# A minibinder at the surface of DNA polymerase III subunit chi

The target is the chi subunit of DNA polymerase III, the enzyme that copies bacterial chromosomes, here from Sphingomonadales.

Target sequence: MQADFYLLETGGPELALAPLAGKVLETGGRLLVVAGEAGARERISQALWSAGATSFLANGIAGGDHDARQPILIAQDVAPANGARFLALADGVWREPGEGDFDRVLLVFGEAERAAARETWRLLKGREGWACRFYRREGRKWTQAG

The binder has 67 residues and begins as: MTEEERKKEDEKILKKIKDPKYREQVIEFAKQFGVNPDDYSDEELVKIMREFKEHGGKYDYKEYLKQ

Modelled complex:
Amino acid sequence: MQADFYLLETGGPELALAPLAGKVLETGGRLLVVAGEAGARERISQALWSAGATSFLANGIAGGDHDARQPILIAQDVAPANGARFLALADGVWREPGEGDFDRVLLVFGEAERAAARETWRLLKGREGWACRFYRREGRKWTQAG
Amino acid sequence: MTEEERKKEDEKILKKIKDPKYREQVIEFAKQFGVNPDDYSDEELVKIMREFKEHGGKYDYKEYLKQ
């Protein structure tokens, strides 16, 4: 399992989610985005729809009539109703991917969640079959820093 | 958003819809809502995309297509 850690020093989670979603959709893949607060889910949904004039990061919040068909599903819990193989934990709260068929898990976190993210990193680095990468934003780009 | 800003965005999207990968993404999303892509010109698809982006994917696109 690959776990990618994205530190948000400024701005919201869409700074990591929009480029990720673009790459996932280009491959024909699907994304599950998880955030516990309803307001956060709504803000993420709107940010992805309005990301760039030529982007089309089609998404829906879980619980509607089209969950199984969403290229990007935004949910409260790790429940990949859209068949996603990519999981983004967008509120800095680690959640086990479970027995889902994910290829990659991302944890997007801010400064307030940094200590908890470091503990998660130590846990996953010690877990057999897991690999971890750490990304920070330099200007407009995400750069691997660990 | 002004009408001029909408026109500029539509022109950018129209140029992008010529890319087969981008077009396929739009068509696959539209199919989920019963839109037959063979029924629409590029300009009509751009209008559909703009309406989804402006309404966060929550608008009744069939009402807009009647116009």
């Amino acid at each position: 399992m690959q776990a990618d850690f994205y530190l948000l020093e400024t701005g919201g989670p869409e700074l990591a989610l929009a480029p990720l979603a673009g790459k996932v959709l280009e491959t024909g893949g699907r994304l599950l985005v998880v955030a516990g607060e309803a307001g956060a889910r709504e803000r993420i949904s709107q940010a992805l729809w309005s990301a760039g004039a030529t982007s089309f990061l089609a998404n829906g919040i879980a619980g509607g009539d089209h969950d199984a068909r969403q290229p990007i599903l935004i949910a409260q819990d790790v429940a990949p109703a859209n068949g996603a193989r990519f999981l983004a934990l967008a509120d800095g709260v680690w959640r086990e991917p479970g027995e889902g068929d994910f290829d990659r898990v991302l944890l997007v976190f801010g400064e307030a969640e940094r200590a908890a993210a470091r503990e998660t990193w130590r846990l996953l680095k010690g877990r057999e079959g897991w690999a971890c990468r750490f990304y920070r934003r330099e200007g407009r780009k995400w750069t691997q820093a660990g | 958003m002004t009408e001029e800003e909408r026109k500029k965005e539509d022109e950018k999207i129209l140029k992008k819809i010529k890319d087969p990968k981008y077009r396929e993404q739009v068509i696959e999303f539209a199919k989920q809502f019963g839109v037959n892509p063979d029924d629409y010109s590029d300009e009509e698809l751009v209008k559909i995309m703009r309406e989804f982006k402006e309404h966060g994917g929550k608008y009744d696109y069939k009402e807009y297509l009647k116009q």

The site is made mostly of loops and nearby helical turns. It includes the target's aromatic Trp49 and Phe56, the loop from Ala51 to Ala58, the stretch from Leu25 to Gly28, and a patch around His66 and Arg69. Three binder helices face it.

All structures and changes in binding described here come from computation, not experiment. Each candidate is built on, and compared with, the best design so far, called the baseline.

## Along helix 2 and across to helix 3

The first candidate is Y22D/V26I/Q32T/F33I, all in helix 2. In the starting binder, Tyr22 and Gln32 hydrogen-bond to the backbones of target Thr54 and Arg69, respectively, Val26 rests against target Phe56, and Phe33 grazes target His66. Once these substitutions are introduced, the predicted interaction weakens. No reliable placement emerges, and no single substitution can be blamed. The starting design remains the baseline.

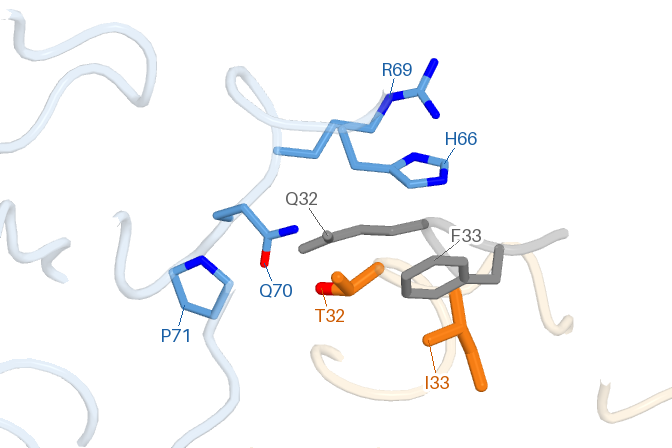
Q32T and F33I are overlaid on the earlier pose near target His66, Arg69, Gln70 and Pro71, with old side chains gray, new ones orange and target residues blue. These views use one predicted model apiece and draw its polar contacts as dashes; the text counts only contacts that most of the models share.

Next comes K21R/V26I/Q32M/M49H. Binder Lys21 has no lasting contact, Val26 and Met49 (in helix 3) both touch target Phe56, and Gln32 meets target Arg69. This set is expected to raise affinity greatly, and it becomes the baseline. Arg21 reaches target Glu26 and Gly28, while Ile26 and His49 stay on target Phe56. Met32 lies along target His66, Arg69 and Gln70, its backbone hydrogen-bonding to His66. Binder Lys16 also gains a bond to the backbone of target Thr54. The broader footprint probably helps, but the credit belongs to the group.

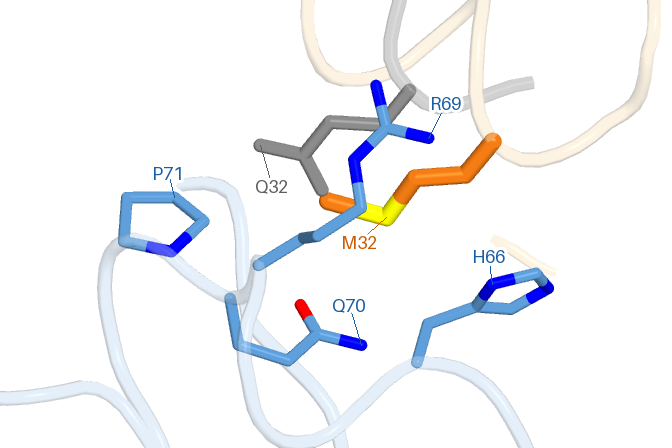
Q32M is shown beside target His66, Arg69, Gln70 and Pro71.

## The Trp49 side and the neighboring loop

Binder Phe52, in helix 3, lies against both Trp49 and Phe56 of the target. When you put F52I into the binder, predicted affinity falls sharply. The complex has no trustworthy pose, perhaps because a short, branched side chain cannot span two rings as phenylalanine does.

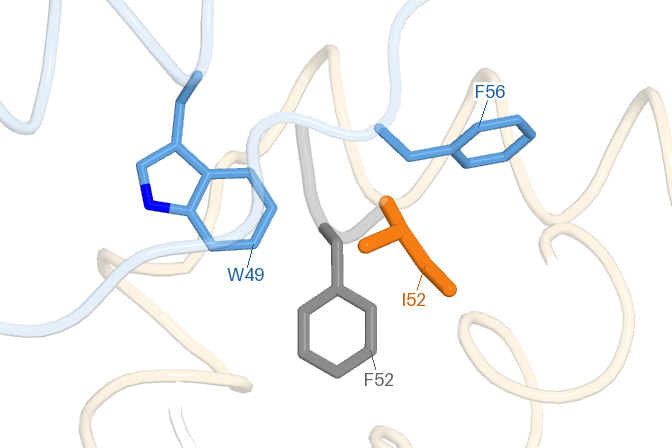
F52I is shown with target Trp49 and Phe56.

Binder Gly57, in the loop after helix 3, only brushes target Trp49. As for G57F, the binder ends up binding much worse in the prediction, with no settled placement. An added ring may lack room, or the loop may need a backbone shape that glycine adopts easily.

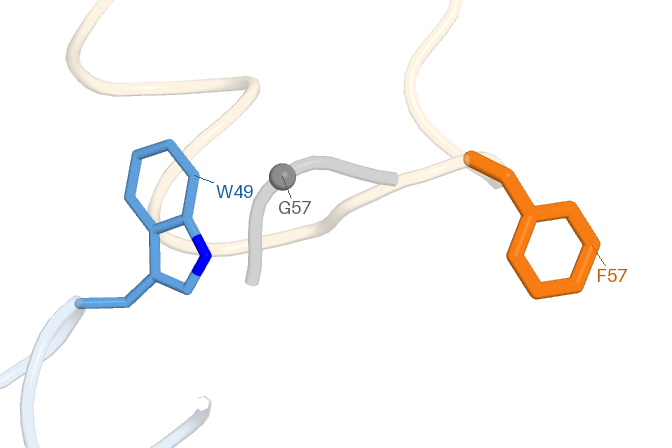
G57F is overlaid on the earlier pose beside target Trp49.

In helix 1, binder Ile13 makes only glancing contact with target Ala53 and Thr54. Once I13Q is introduced, the modelled interaction weakens greatly and the pose becomes uncertain. Such light contacts hardly explain this; isoleucine may help hold the binder's own helices together.

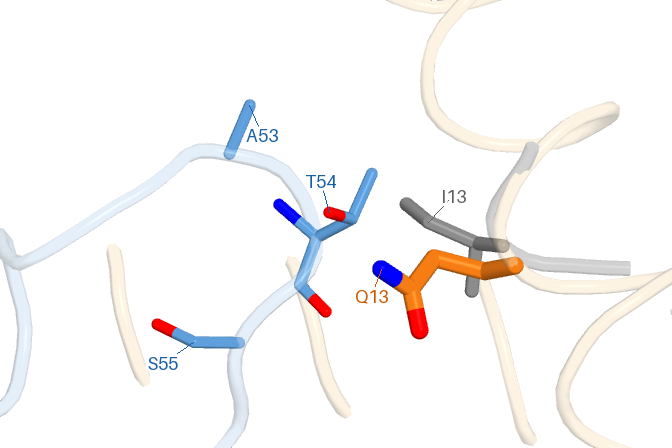
I13Q is overlaid on the earlier pose near target Ala53, Thr54 and Ser55.

G57V returns to the binder glycine at the edge of target Trp49. It is expected to lower affinity steeply, again without a dependable pose. Since valine fares like the much larger phenylalanine, the loop may have trouble accepting a side chain here at all.

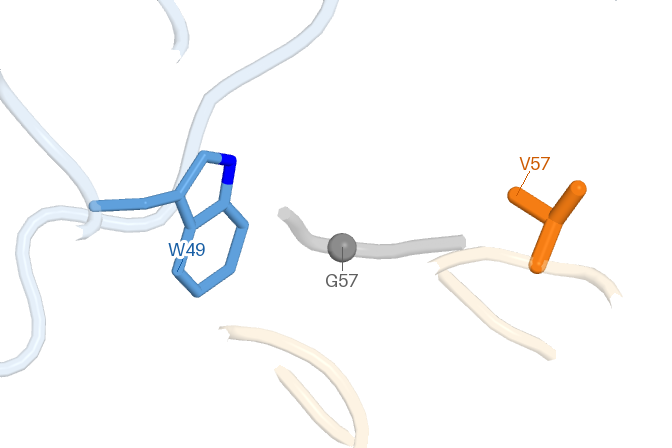
G57V is overlaid on the earlier pose beside target Trp49.

## Around target Phe56

Binder Gln25, in helix 2, touches target Leu25 and hydrogen-bonds to its backbone. When you put Q25R into the binder, predicted affinity rises, making this the baseline. Arg25 lies against target Leu25 and Phe56 and bonds to the Phe56 backbone, although binder Arg21 stops packing against target Glu26. Arginine plausibly suits this spot because its long stem covers nonpolar surface while its tip donates hydrogen bonds.

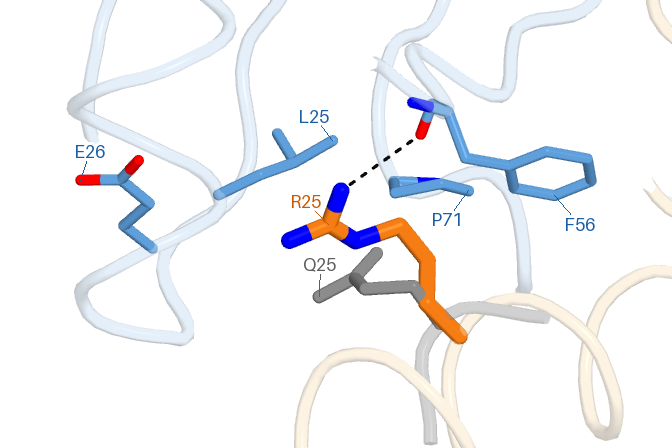
Q25R is shown among target Leu25, Glu26, Phe56 and Pro71.

F52I now appears on the new baseline, replacing the binder ring that spans target Trp49 and Phe56. The binder ends up with much worse predicted binding. This time a pose is available: Ile52 keeps Trp49 but loses Phe56. Binder Lys53 picks up Trp49, while Lys12, Ile13 and Lys16 lose contacts with target Thr54. The smaller side chain seems to unsettle the interface well beyond its own position.

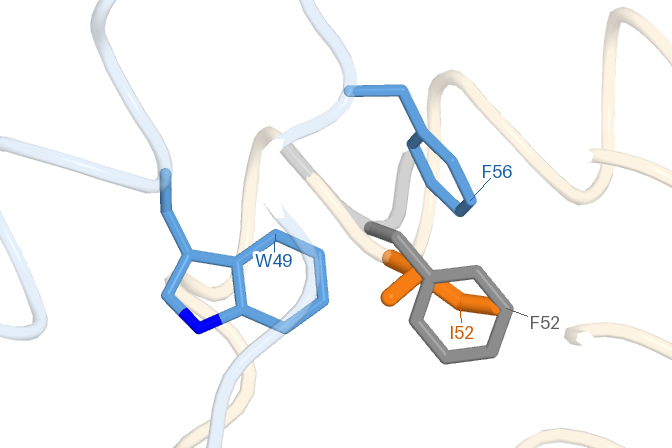
F52I is shown with target Trp49 and Phe56.

Binder Tyr22 now packs against target Phe56 and hydrogen-bonds to the backbones of Thr54 and Phe56. Once Y22F is introduced, the predicted interaction persists essentially unaltered, and the baseline keeps tyrosine. Phe22 retains the packing. Binder His49 gains bonds to the backbones of target Thr54 and Ser55, and the binder's Gly56 backbone bonds to target Gln46. These may compensate for the missing hydroxyl.

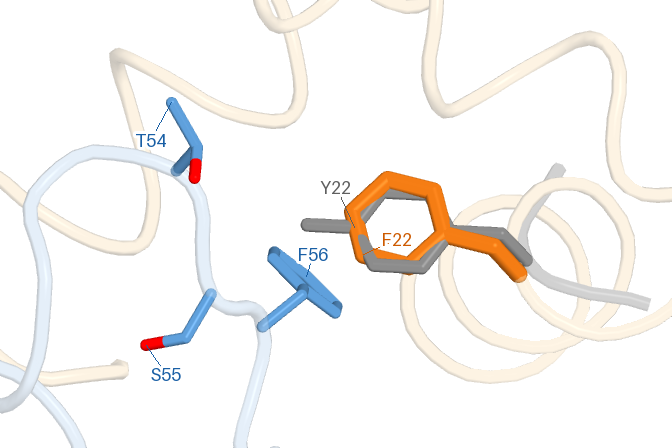
Y22F is shown beside target Thr54, Ser55 and Phe56.

Binder Ile26 also rests on target Phe56. I26K is expected to lower affinity severely, and no credible pose results. Lysine probably brings a charge into a sheltered, nonpolar spot with nothing to balance it.

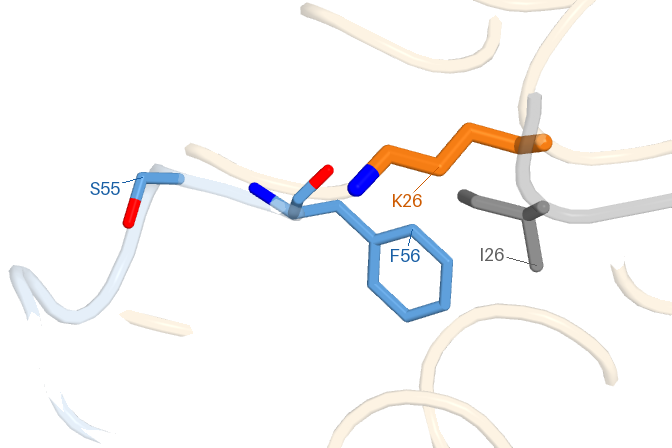
I26K is overlaid on the earlier pose near target Ser55 and Phe56.

F52L offers another replacement for the binder ring between target Trp49 and Phe56. When you put it into the binder, predicted affinity drops steeply, leaving no reliable placement. Leucine and isoleucine are both hydrophobic, so the position likely needs the reach or flat face of an aromatic ring.

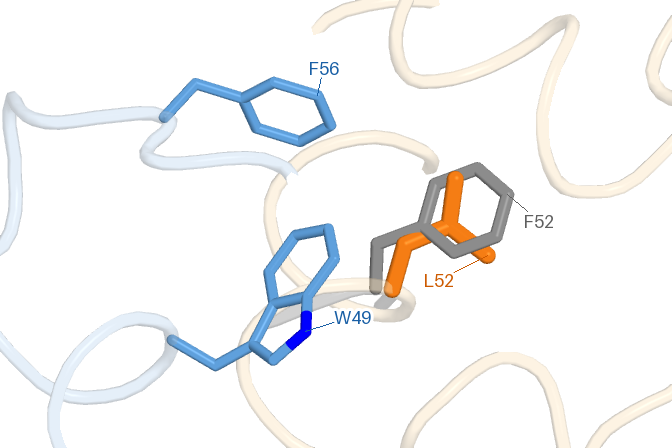
F52L is overlaid on the earlier pose with target Trp49 and Phe56.

## From one end of helix 2 to the other

Binder Arg21 hydrogen-bonds to the backbone of target Glu26 and lies against Thr27 and Gly28. As for R21M, the binder is predicted to bind about as well as before, so arginine stays. Met21 merely skims target Leu25 through Gly28. Binder Lys16 loses its bond to target Thr54, while binder Glu28 gains a salt bridge to target Arg69. The arginine's contacts therefore look dispensable, or at least replaceable.

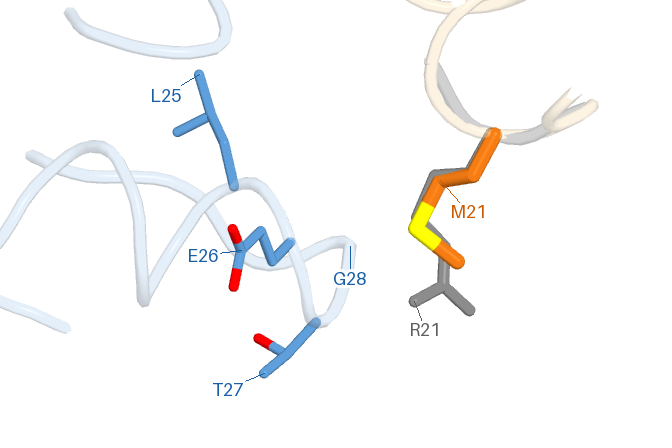
R21M is shown beside target Leu25, Glu26, Thr27 and Gly28.

Binder Phe29 covers target Trp49, Phe56 and Ala58. Once F29N is introduced, the computed interaction weakens drastically. Asn29 loses Trp49 and hardly reaches the other two. Binder Tyr22 and Arg25 each lose a contact with target Phe56, and a backbone bond to target Ser55 passes from binder Lys53 to Arg25. A small polar amide probably leaves this hydrophobic patch poorly covered.

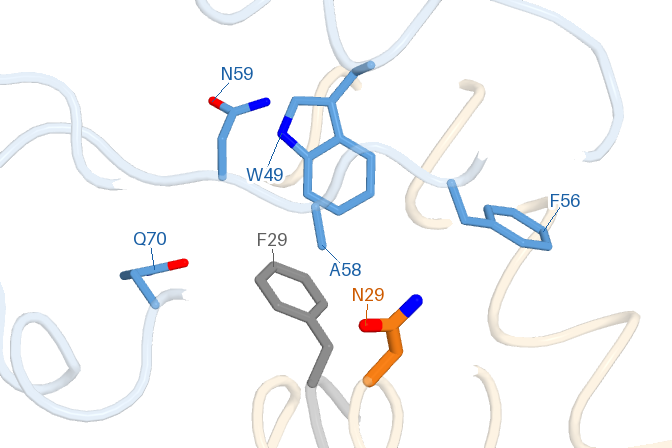
F29N is shown among target Trp49, Phe56, Ala58, Asn59 and Gln70.

One helical turn on, binder Phe33 has no persistent contact with the target. F33N is expected to raise affinity, and it joins the baseline. Asn33 makes no lasting contact either, but binder Arg25 gains target Ala58, binder Glu28 forms a salt bridge with target Arg69, and the binder's Gly56 backbone bonds to target Gln46. The effect appears indirect: removing an unused ring may let the binder seat better.

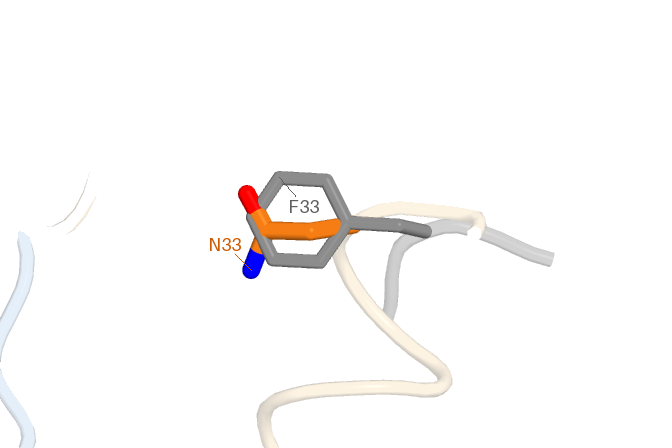
F33N is shown alone, with no target residue close enough to draw.

## Contacts with the Thr54 to Phe56 loop

Y22F is tested on this baseline too, where binder Tyr22 still touches target Phe56 and bonds to the Thr54 and Phe56 backbones. When you put it into the binder, predicted affinity holds, and tyrosine is retained. The ring stays on Phe56, binder His49 again bonds to the target's Thr54 and Ser55 backbones, and binder Lys53 gains a bond to Ser55. The ring seems to matter more than its hydroxyl.

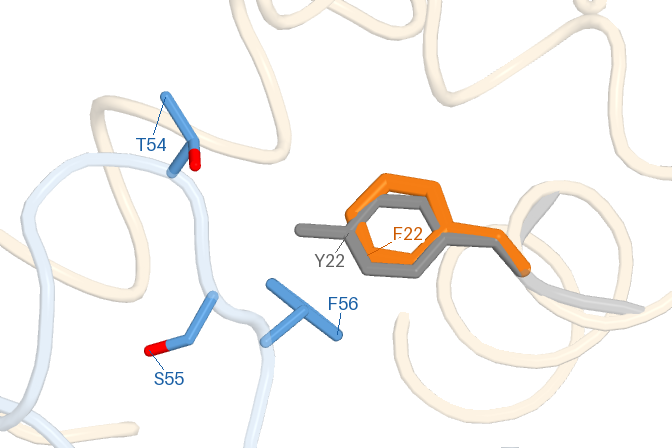
Y22F is shown beside target Thr54, Ser55 and Phe56.

Another candidate combines I13V/K16R/I26G/M32Q. Binder Ile13 grazes target Thr54, Lys16 touches it and bonds to its backbone, Ile26 meets target Phe56, and Met32 lies along target His66, Arg69 and Gln70. With this combination, the binder ends up binding far worse in the model, without a convincing pose. Glycine at 26 is a reasonable suspect, since it removes packing and destabilizes helices, but its effect is not isolated.

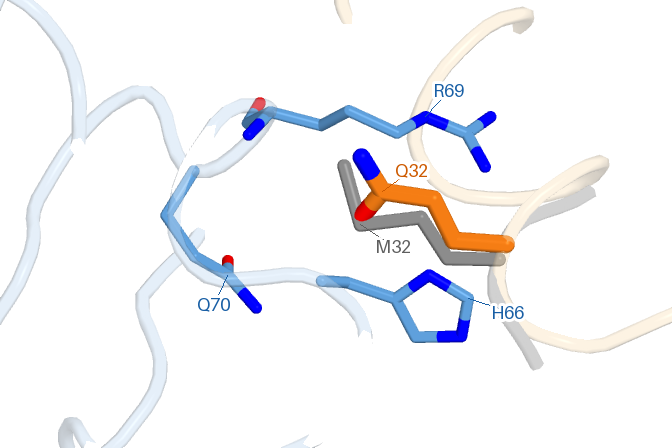
M32Q is overlaid on the earlier pose near target His66, Arg69 and Gln70.

Y22H changes the binder ring that rests on target Phe56 and bonds to the loop's backbone. Once it is introduced, the predicted interaction weakens greatly. His22 still touches Phe56 but makes neither bond. Binder Arg25 loses target Ala58, Met32 loses its bond to target His66, and Phe52 loses target Trp49. Phenylalanine also lacks tyrosine's bonds, so histidine's smaller, more polar ring is the likelier cause.

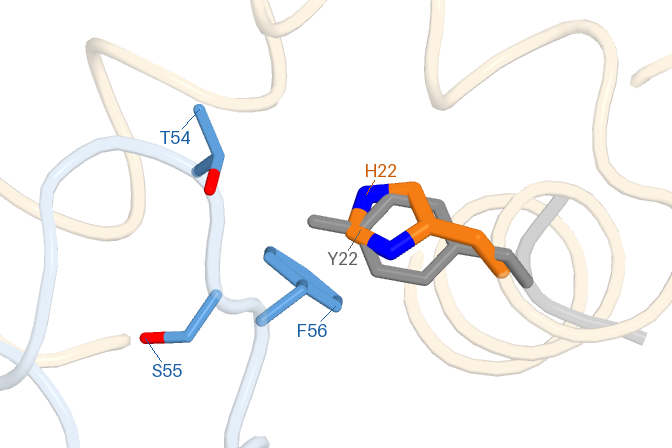
Y22H is shown beside target Thr54, Ser55 and Phe56.

Binder Arg25 now bonds to the backbones of target Leu25 and Phe56 and packs against both, as well as Ala58. R25H is expected to lower affinity sharply, and the placement becomes unreliable. Histidine probably lacks the length and flexibility to bridge those segments.

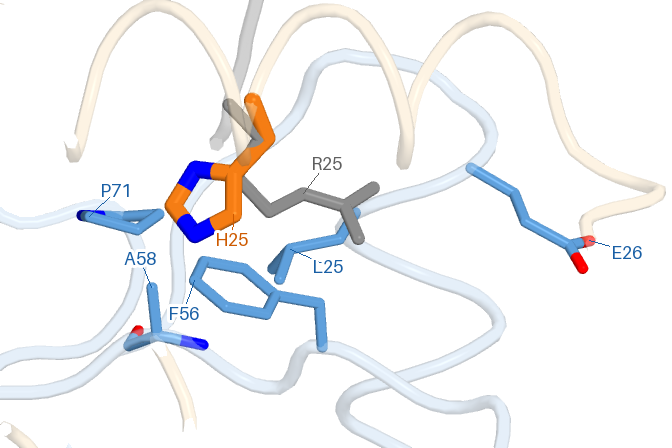
R25H is overlaid on the earlier pose among target Leu25, Glu26, Phe56, Ala58 and Pro71.

## What the target wants

The best design carries K21R/Q25R/V26I/Q32M/F33N/M49H. It has a confidently modelled interface and is predicted to bind far better than the starting design.

Its sequence is: MTEEERKKEDEKILKKIKDPRYRERIIEFAKMNGVNPDDYSDEELVKIHREFKEHGGKYDYKEYLKQ

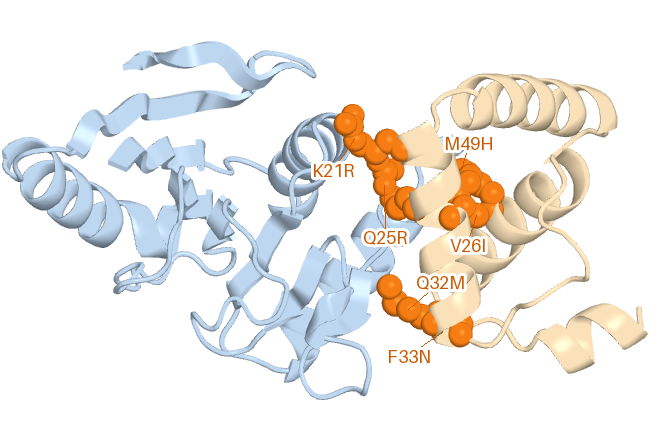
The whole final complex is shown with the target pale blue, the binder pale orange and side chains that differ from the start as orange spheres.

The predictions favor a hydrophobic cluster around target Phe56 and Trp49. Binder Phe29 and Phe52 each touch both rings, while tyrosine or phenylalanine at 22 and a nonpolar residue such as isoleucine at 26 pack against Phe56. Around this cluster they favor long side chains, most clearly binder Arg25, which reaches the target's backbone. Binder Met32 and His49 also make contact, though their separate contributions are unknown. Position 21 accepts arginine or methionine, and position 33 does better with asparagine than with phenylalanine.

The substitutions to avoid, according to these predictions, are aliphatic residues at binder position 52, a small polar residue at 29, lysine at 26, and histidine at 22 or 25. Binder Ile13 and Gly57 are also best kept, even though they hardly touch the target.